# Substitutions in a nanobody designed against a hemerythrin-like protein

The target was a hemerythrin-like domain-containing protein from Bacillota.

Target sequence: MDWENISSIDLVDYIEKEHNKYLEGIMPELSRLTTLILKVHESEHRELSMVHRLYHIIQVDLIQQIFKEQIGIFPLIKMYTKKPSKELLDEMLETIENILPLIDETKELLNELNNITDGYTAPEDGCVTYDNTYEKLAEFESNILKKISLEEDVLFPRLKEELDRY

Starting nanobody, numbered sequentially along the chain: QVQLQESGGGLVQAGGSLRLSCAASGNTDSINSMGWYRQAPGKERELVAGIFYGIVSLYADSVKGRFTISRDNAKNTVYLQMNSLKPEDTAVYYCAVSSLILSLLPGNIDYWGQGTQVTVSS

Backbone model:
């Protein structure tokens, strides 16, 4: 995909459809799965308490990020495209400043989760559910990092460059 | 099918407090997020506060620090404690529920309450 030539409206629709809709579906399943493997395997794999904790902190961070995007960025992009104004731009840029610390924390927590799971490598004595959980955590990390890349490398810089217009 | 019963609105002086409640009944197993919207005269509805996935409480900037959303897990009831009320808080307040964990945007609301009037006099 040529992200440099996609419109901001189409990029937002892509993020909502390919990333946020995915997260809506997978997050309850991962909450259940990380809880289940902890319950069943904790005595042999003590790291699972931290896997469970890290996942649920990331879950809270993502809910906060997506809330801020949905009230303070995504709908304003559609309004700004129709009728540009400094007021709309300033509101979006302020929201971006509030999201960036959450994004940084999410990246740190994902890195810690990756490390404690040894790159999402399930132990040989784990069951099919353990394997499945780690496979889904790997996919979850990949999806989130791609979402963040689209925002930090394409969407947010594009909005910041709009300041030159005023 | 879900039914929402709101209560707690009224008239209050600036600086006062009110507590809104919204009880959900019926097929409530599908409710994952609950919240409060408000609509002032001549304005669009805006999200005031929400509890997402039953655990994450989030607020509009205009009410942060003054309003507290909470949930009674046993009763599927959400509350909005409104302290330090200002005349600009005057609006009809609507309970809203969604099956989604990440959104309380208007297009994603499955059920709306009838609304309760809150009026803050100066």
């Amino acid at each position: 995909m040529d992200w440099e030539n996609i419109s901001s409206i189409d990029l937002v629709d892509y993020i909502e459809k390919e990333h946020n809709k995915y997260l809506e579906g997978i997050m309850p399943e991962l909450s259940r799965l990380t809880t289940l493997i902890l319950k069943v395997h904790e005595s042999e794999h003590r790291e699972l308490s931290m896997v469970h904790r890290l996942y649920h902190i990331i879950q809270v961070d993502l809910i906060q990020q997506i809330f801020k995007e949905q009230i303070g960025i995504f709908p304003l992009i559609k309004m700004y495209t129709k009728k540009p104004s400094k007021e709309l731009l300033d509101e979006m840029l302020e929201t971006i400043e509030n999201i960036l610390p959450l994004i940084d924390e999410t990246k740190e927590l994902l890195n810690e989760l990756n490390n404690i799971t040894d790159g999402y490598t399930a132990p040989e004595d784990g069951c099919v559910t353990y394997d499945n959980t780690y496979e889904k955590l790997a996919e979850f990390e990949s999806n989130i990092l791609k979402k963040i890349s689209l925002e930090e490398d394409v969407l947010f810089p594009r909005l910041k460059e709009e300041l030159d217009r005023y | 099918q879900v039914q929402l019963q709101e209560s707690g609105g009224g008239l209050v002086q600036a600086g006062g407090s009110l507590r809104l409640s919204c009880a959900a009944s019926g097929n409530t197993d599908s409710i994952n997020s609950m919240g409060w919207y408000r609509q002032a005269p001549g304005k669009e509805r805006e999200l005031v506060a929400g509890i997402f996935y039953g655990i994450v409480s989030l607020y509009a900037d205009s009410v942060k620090g003054r309003f507290t959303i909470s949930r009674d897990n046993a009763k599927n009831t959400v509350y909005l404690q409104m302290n330090s009320l200002k005349p600009e808080d005057t609006a009809v307040y609507y309970c809203a529920v969604s099956s989604l964990i990440l959104s309380l945007l208007p297009g994603n609301i499955d059920y709306w309450g009838q609304g309760t009037q809150v009026t803050v006099s100066s």

All structures and outcomes reported here were computed, not measured.

## Trial 1. Phe52 to Trp and Ile101 to Asn

In the binder's CDR2, Phe52 lay against target Ile63 and Phe67. In CDR3, Ile101 touched target Met27 and Pro28, and its backbone hydrogen-bonded to target Glu24. The variant was predicted to be severely compromised relative to the template (the best design so far). No reliable pose emerged; the larger ring or the polar amide may have disrupted nonpolar packing.

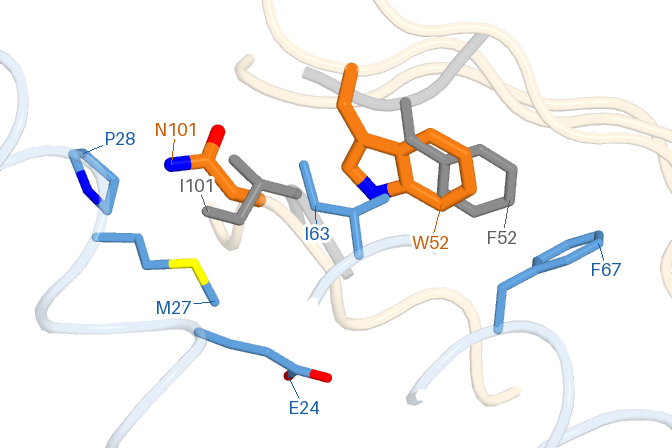
Phe52 to Trp and Ile101 to Asn near target Glu24, Met27, Pro28, Ile63 and Phe67, with old side chains gray, new ones orange and target residues blue. Throughout, dashed lines are the polar contacts of just the one model drawn; the discussion ignores those that don't recur across predictions.

## Trial 2. Phe52 to Val and Leu102 to Trp

Phe52 was replaced alongside CDR3's Leu102, which nestled among target Leu23, Glu24, Met27, Ile63 and Ile66. Modelled binding moved sharply downward. The binder's placement became uncertain, perhaps because valine left a gap or tryptophan crowded the hollow.

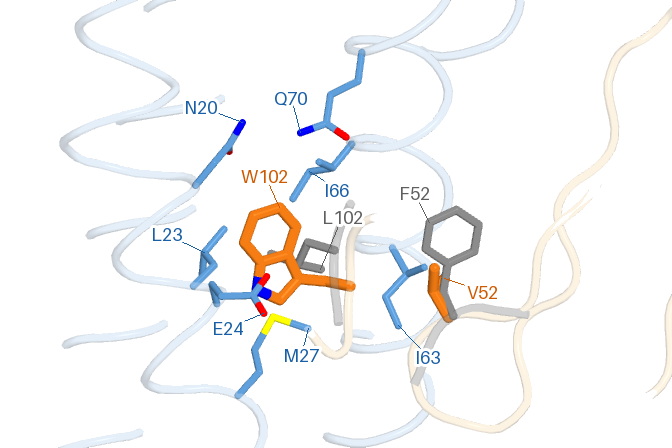
Leu102 to Trp and Phe52 to Val, overlaid on the earlier pose near target Leu23, Met27, Ile63 and Ile66.

## Trial 3. Asp29 to Phe

Asp29, in CDR1, made no persistent contact with the target. By the model's reckoning, the variant was a stronger binder, and it became the template. Phenylalanine made no persistent contact either, leaving the gain unexplained.

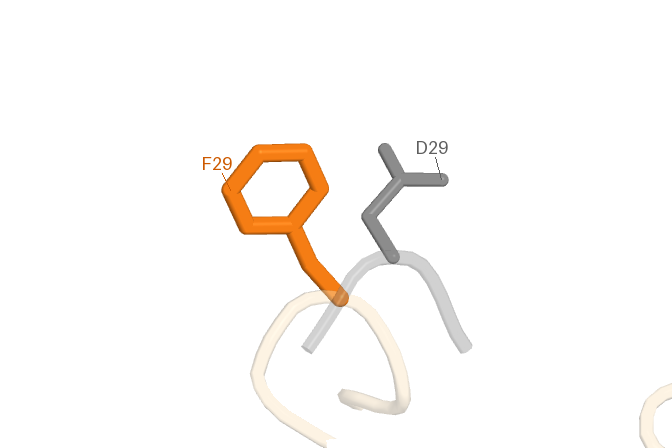
Asp29 to Phe, with no target residue close enough to draw.

## Trial 4. Ile55 to Phe and Ser103 to Asn

CDR2's Ile55 only grazed target Gln59, as CDR3's Ser103 did target Glu24 and Gln70. Together, the substitutions greatly reduced predicted binding. No dependable pose remained, possibly because one of these sites had little room for a larger residue.

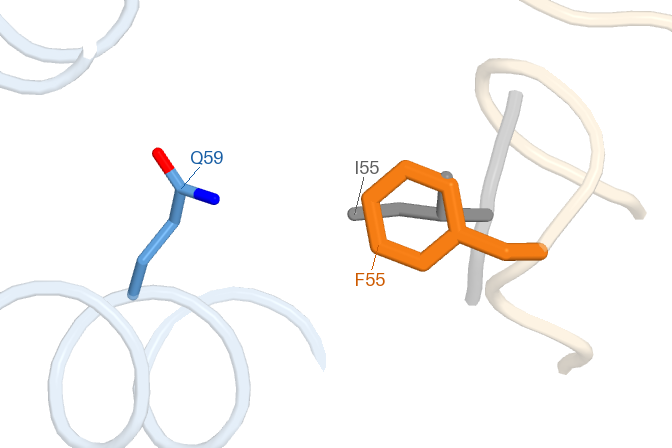
Ile55 to Phe, overlaid on the earlier pose near target Gln59.

## Trial 5. Tyr59 to Phe and Leu102 to Phe

CDR2's Tyr59 brushed target Phe67, while Leu102 filled its hollow and donated or accepted a backbone hydrogen bond with target Glu24. Predicted recognition deteriorated markedly. Phe59 made no lasting contact. Phe102 kept leucine's neighbours and reached target Asn20, but lost the hydrogen bond. Its ring may have displaced the backbone, although the loss of Tyr59's hydroxyl could also have mattered.

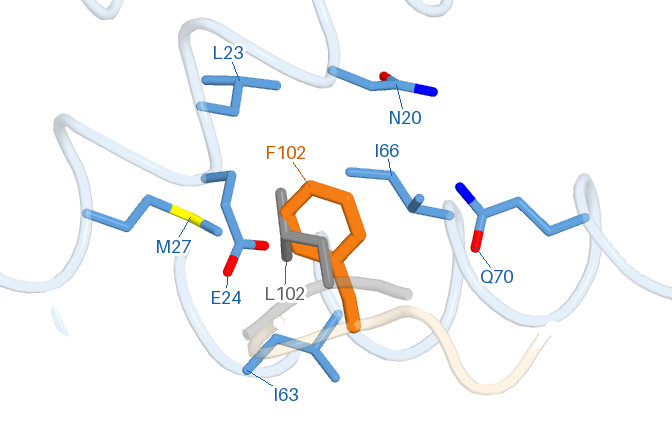
Leu102 to Phe among target Asn20, Leu23, Glu24, Met27, Ile63 and Ile66.

## Trial 6. Leu105 to Met

CDR3's Leu105 rested against target Gln70. The resulting binder was modelled as much looser than the template. It had no reliable pose, suggesting that hydrophobicity alone could not replace leucine's branched shape.

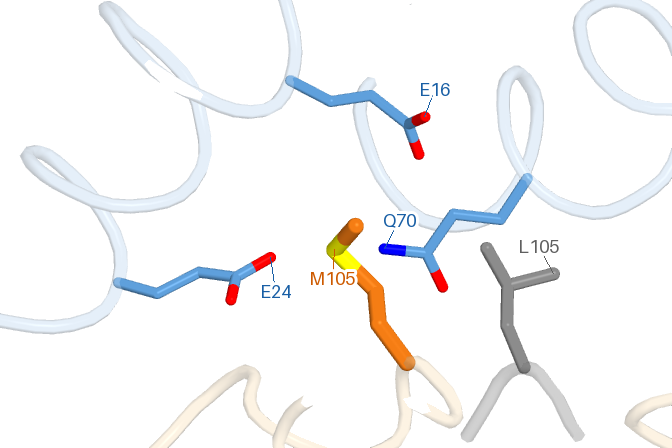
Leu105 to Met near target Glu16, Glu24 and Gln70.

## Trial 7. Ser57 to Gly

Ser57, in CDR2, had no regular partner on the target. The variant behaved in the model as a badly compromised binder. Glycine had no partner either, so contacts offered no explanation; added flexibility may have unsettled the loop.

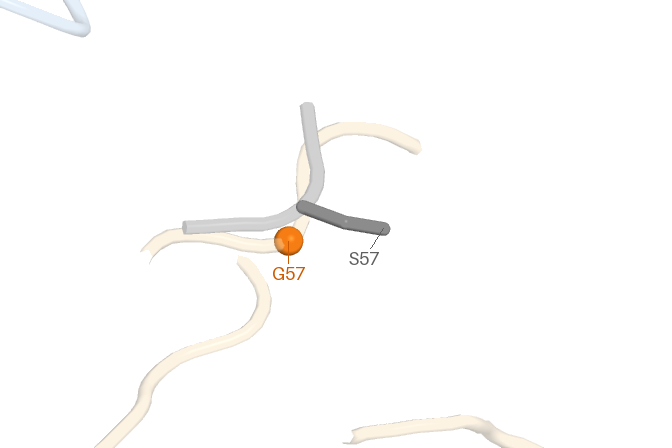
Ser57 to Gly, with no target residue within drawing range.

## Trial 8. Gly107 to Trp

CDR3's Gly107 did not engage the target. Predicted binding moved downward from the template's. Tryptophan also found no lasting contact, so in this setting it apparently added bulk without useful packing.

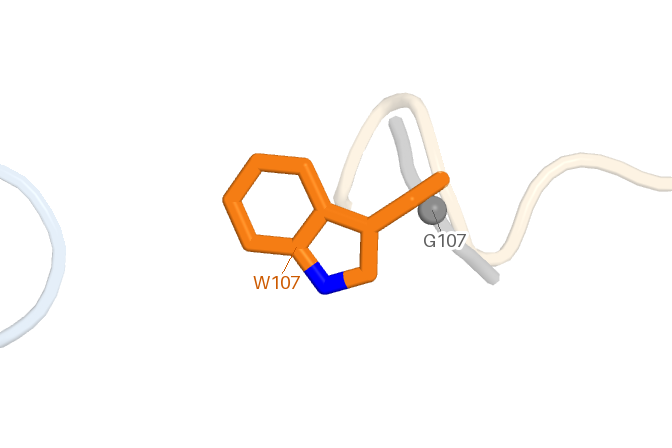
Gly107 to Trp, with no target residue near enough to show.

## Trial 9. Leu105 to Asn

Leu105, the neighbour of target Gln70, was exchanged for a polar residue of similar size. The model rated the variant a far weaker binder. Its pose was unresolved, and the amide presumably could not reproduce leucine's packing.

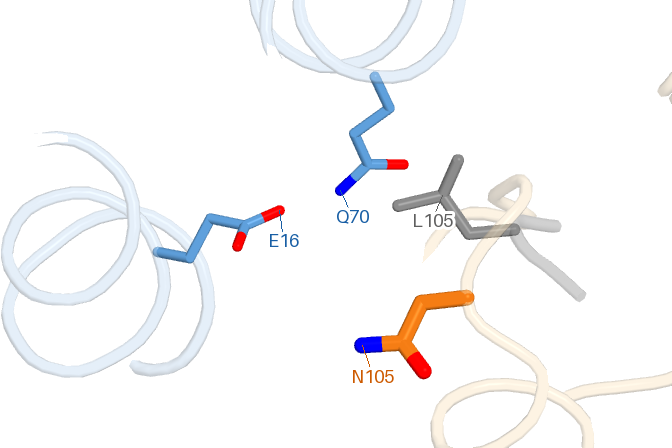
Leu105 to Asn near target Glu16 and Gln70.

## Trial 10. Ile101 to Lys

In the template, Ile101 lay against target Glu24 and Pro28, with a backbone hydrogen bond to the glutamate. The substitution cut predicted binding sharply. No credible pose emerged despite the nearby negative charge, suggesting that compact nonpolar packing mattered more than a possible salt bridge.

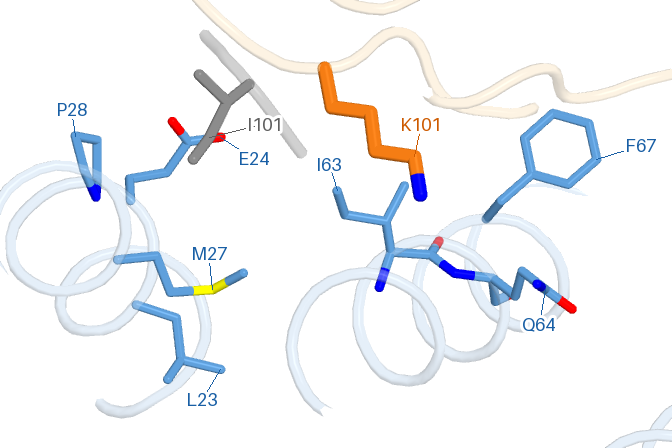
Ile101 to Lys, overlaid on the earlier pose near target Glu24, Met27 and Pro28.

## Trial 11. Leu105 to Gly

This substitution removed the side chain that leaned on target Gln70. Modelled recognition deteriorated, though less than with methionine or asparagine. Glycine made no lasting contact, so an empty site was perhaps less disruptive than an ill-fitting occupant.

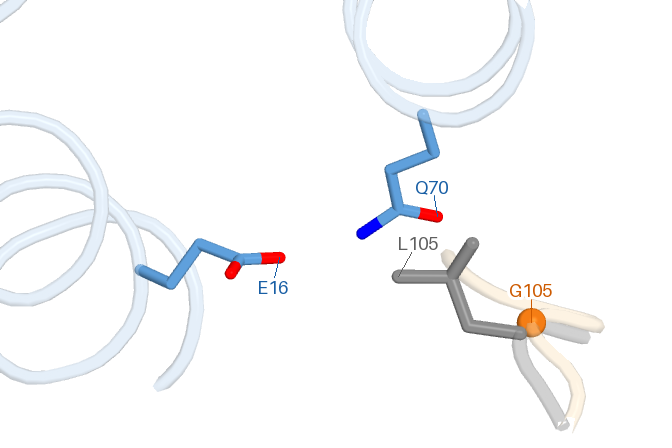
Leu105 to Gly near target Glu16 and Gln70.

## Trial 12. Phe52 to Tyr and Leu58 to Gln

Phe52 and its CDR2 neighbour Leu58 both touched target Ile63 and Phe67, and Leu58 also met target Gln64. The resulting binder was predicted to be looser than the template. The pose shifted, with both new residues retaining only Phe67. Binder Ile55 and Val56 gained contacts, but Leu47 left target Phe67 and Leu100 left target Glu24. Added polarity probably suited this hydrophobic patch poorly.

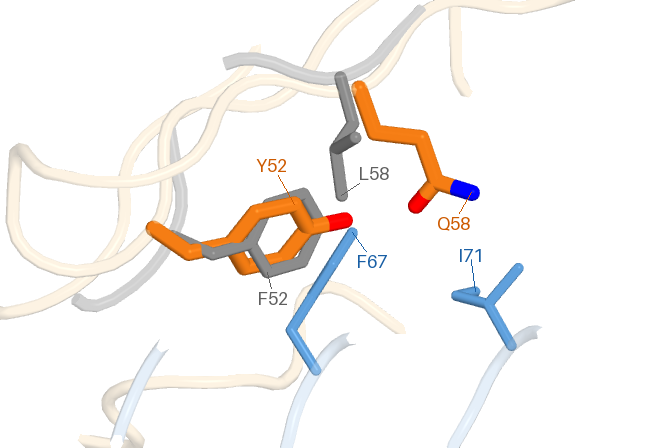
Leu58 to Gln and Phe52 to Tyr near target Phe67 and Ile71, with the old binder overlaid on the new pose.

## Trial 13. Tyr53 to Leu

CDR2's Tyr53 spanned target Pro28, Gln59 and Ile63. The variant behaved as a compromised binder in the prediction. Leucine kept Gln59 and Ile63 but missed Pro28, a loss that may have mattered because aromatic rings pack well against proline.

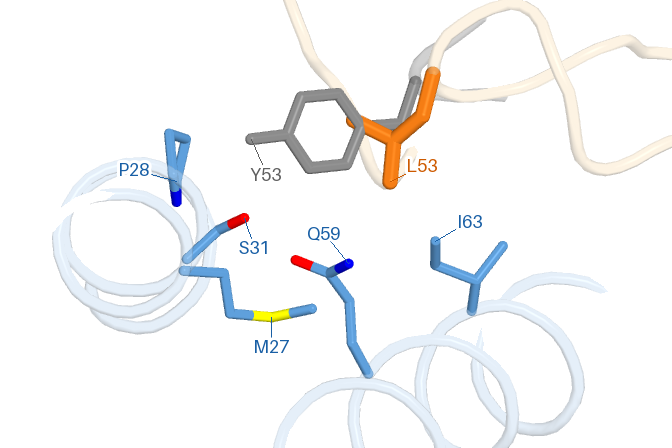
Tyr53 to Leu near target Pro28, Gln59 and Ile63.

## Trial 14. Leu100 to Asp

CDR3's Leu100 lay along target Glu24. Computed binding fell steeply. No trustworthy pose was found, plausibly because aspartate replaced nonpolar packing with a negative charge beside the glutamate.

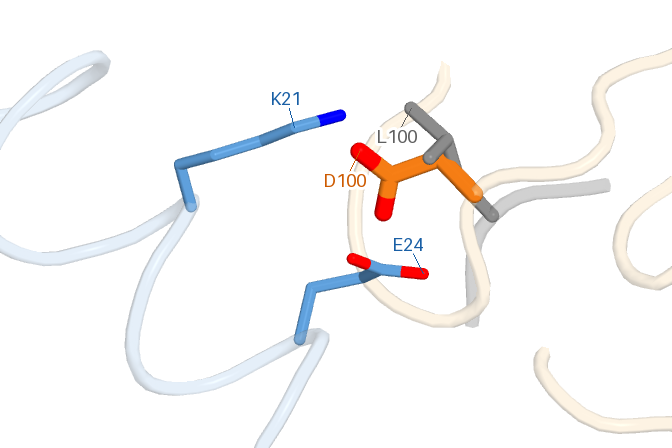
Leu100 to Asp near target Lys21 and Glu24.

## Trial 15. Leu58 to Gly and Gly107 to Trp

Leu58 covered target Ile63, Gln64 and Phe67, whereas Gly107 had no partner. By the model's reckoning, the double variant was a stronger binder, and it became the template. Gly58 merely skimmed Phe67, but Trp107 now packed against target Pro75 and Lys78. Binder Phe52 gained target Ile66 and Gln70, Ser57 gained Phe67, and Val56 lost Ile63. Since Trp107 alone had been unfavourable, removing the leucine may have let the binder settle where the indole could reach the target. Gly58 was not tested alone.

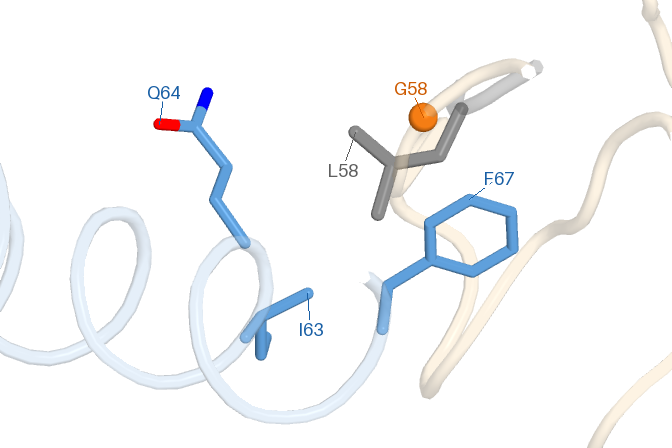
Leu58 to Gly near target Ile63, Gln64 and Phe67.

## Trial 16. Tyr53 to His and Ile101 to His

Tyr53 touched target Pro28, Gln59 and Ile63, and Ile101 touched target Glu24 and Pro28. The pair greatly reduced predicted binding. His53 retained only Pro28, and His101 only the backbone hydrogen bond to Glu24. Binder Phe52 left target Ile66 and Phe67 for Glu24 and Pro28. Either polar imidazole, or both, may have provided too little hydrophobic packing.

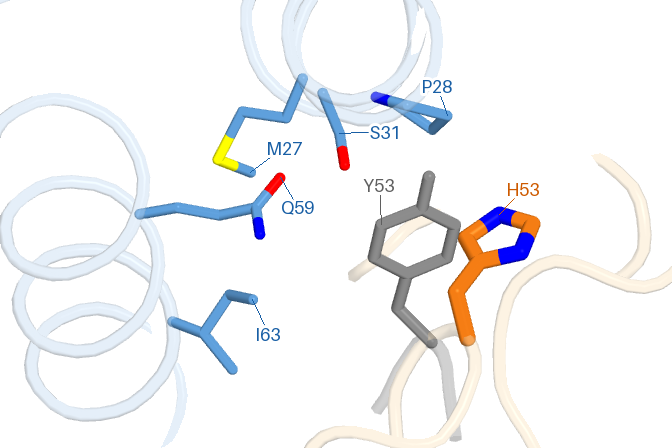
Tyr53 to His near target Pro28, Gln59 and Ile63.

## Trial 17. Ile55 to Gly and Val56 to Tyr

In the template's CDR2, Ile55 lightly touched target Gln59 and Ile63, and Val56 had no lasting contact. Predicted recognition improved, and both substitutions were kept. Gly55 made no persistent contact, while Tyr56 hydrogen-bonded to Gln59 and packed against Ile63. Binder Ser57 gained a backbone hydrogen bond to target Gln64, and Leu105 reached target Glu16, although Tyr53 lost Gln59 and some other packing lapsed. Tyrosine probably suited this mixed polar and nonpolar surface, with glycine perhaps making room, but their contributions were not separated.

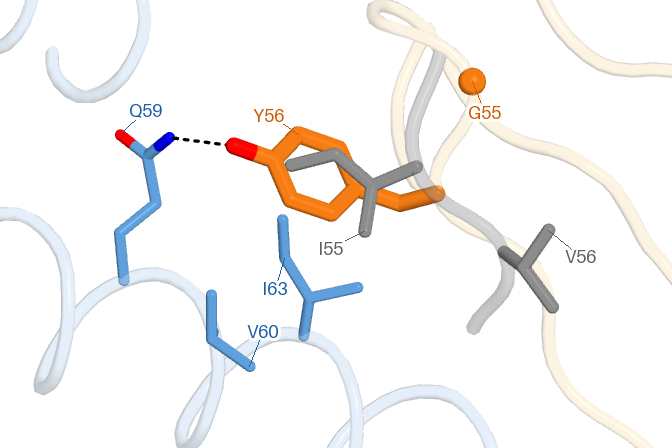
Val56 to Tyr and Ile55 to Gly near target Gln59, Val60 and Ile63.

## The final design and the target's preferences

The best design combined Asp29 to Phe, Ile55 to Gly, Val56 to Tyr, Leu58 to Gly and Gly107 to Trp. It was predicted to bind far better than the starting nanobody, with a confidently modelled interface.

Final sequence: QVQLQESGGGLVQAGGSLRLSCAASGNTFSINSMGWYRQAPGKERELVAGIFYGGYSGYADSVKGRFTISRDNAKNTVYLQMNSLKPEDTAVYYCAVSSLILSLLPWNIDYWGQGTQVTVSS

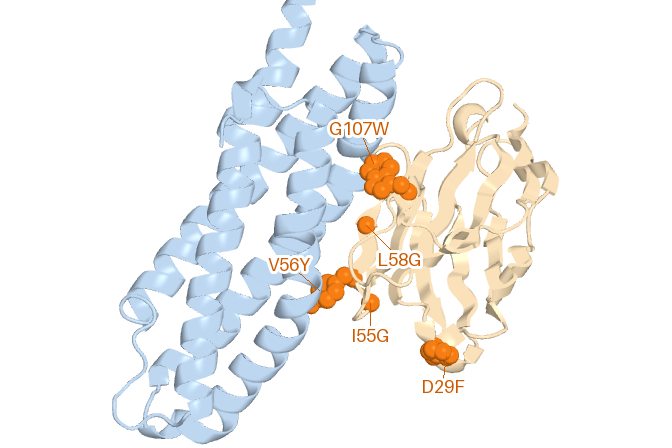
The whole final complex, with the target pale blue, the binder pale orange and side chains differing from the start as orange spheres.

The predictions favoured hydrophobic packing on the target's helices, secured by backbone hydrogen bonds to target Glu24, Gln64 and Gln70. In CDR3, they favoured branched aliphatic residues: Leu100 and Ile101 over target Glu24, Leu102 among target Leu23, Glu24 and Ile63, and Leu105 against target Glu16, Gln70 and Pro75. Trp107 covered target Phe74, Pro75 and Lys78, but was favoured only in company with Gly58.

In CDR2, the preferred residues were aromatic: Phe52 on target Ile63, Ile66 and Phe67, Tyr53 on target Pro28, and Tyr56, introduced with Gly55, on target Gln59 and Ile63. Ser57 and CDR1's Phe29 were also preferred, for reasons that contacts did not settle.

The predictions disfavoured charge at binder positions 100 and 101, leucine at 53, glycine at 57 and every replacement tried for Leu105. On weaker evidence from paired substitutions, they also argued against replacing Phe52 or putting an aromatic ring at 102.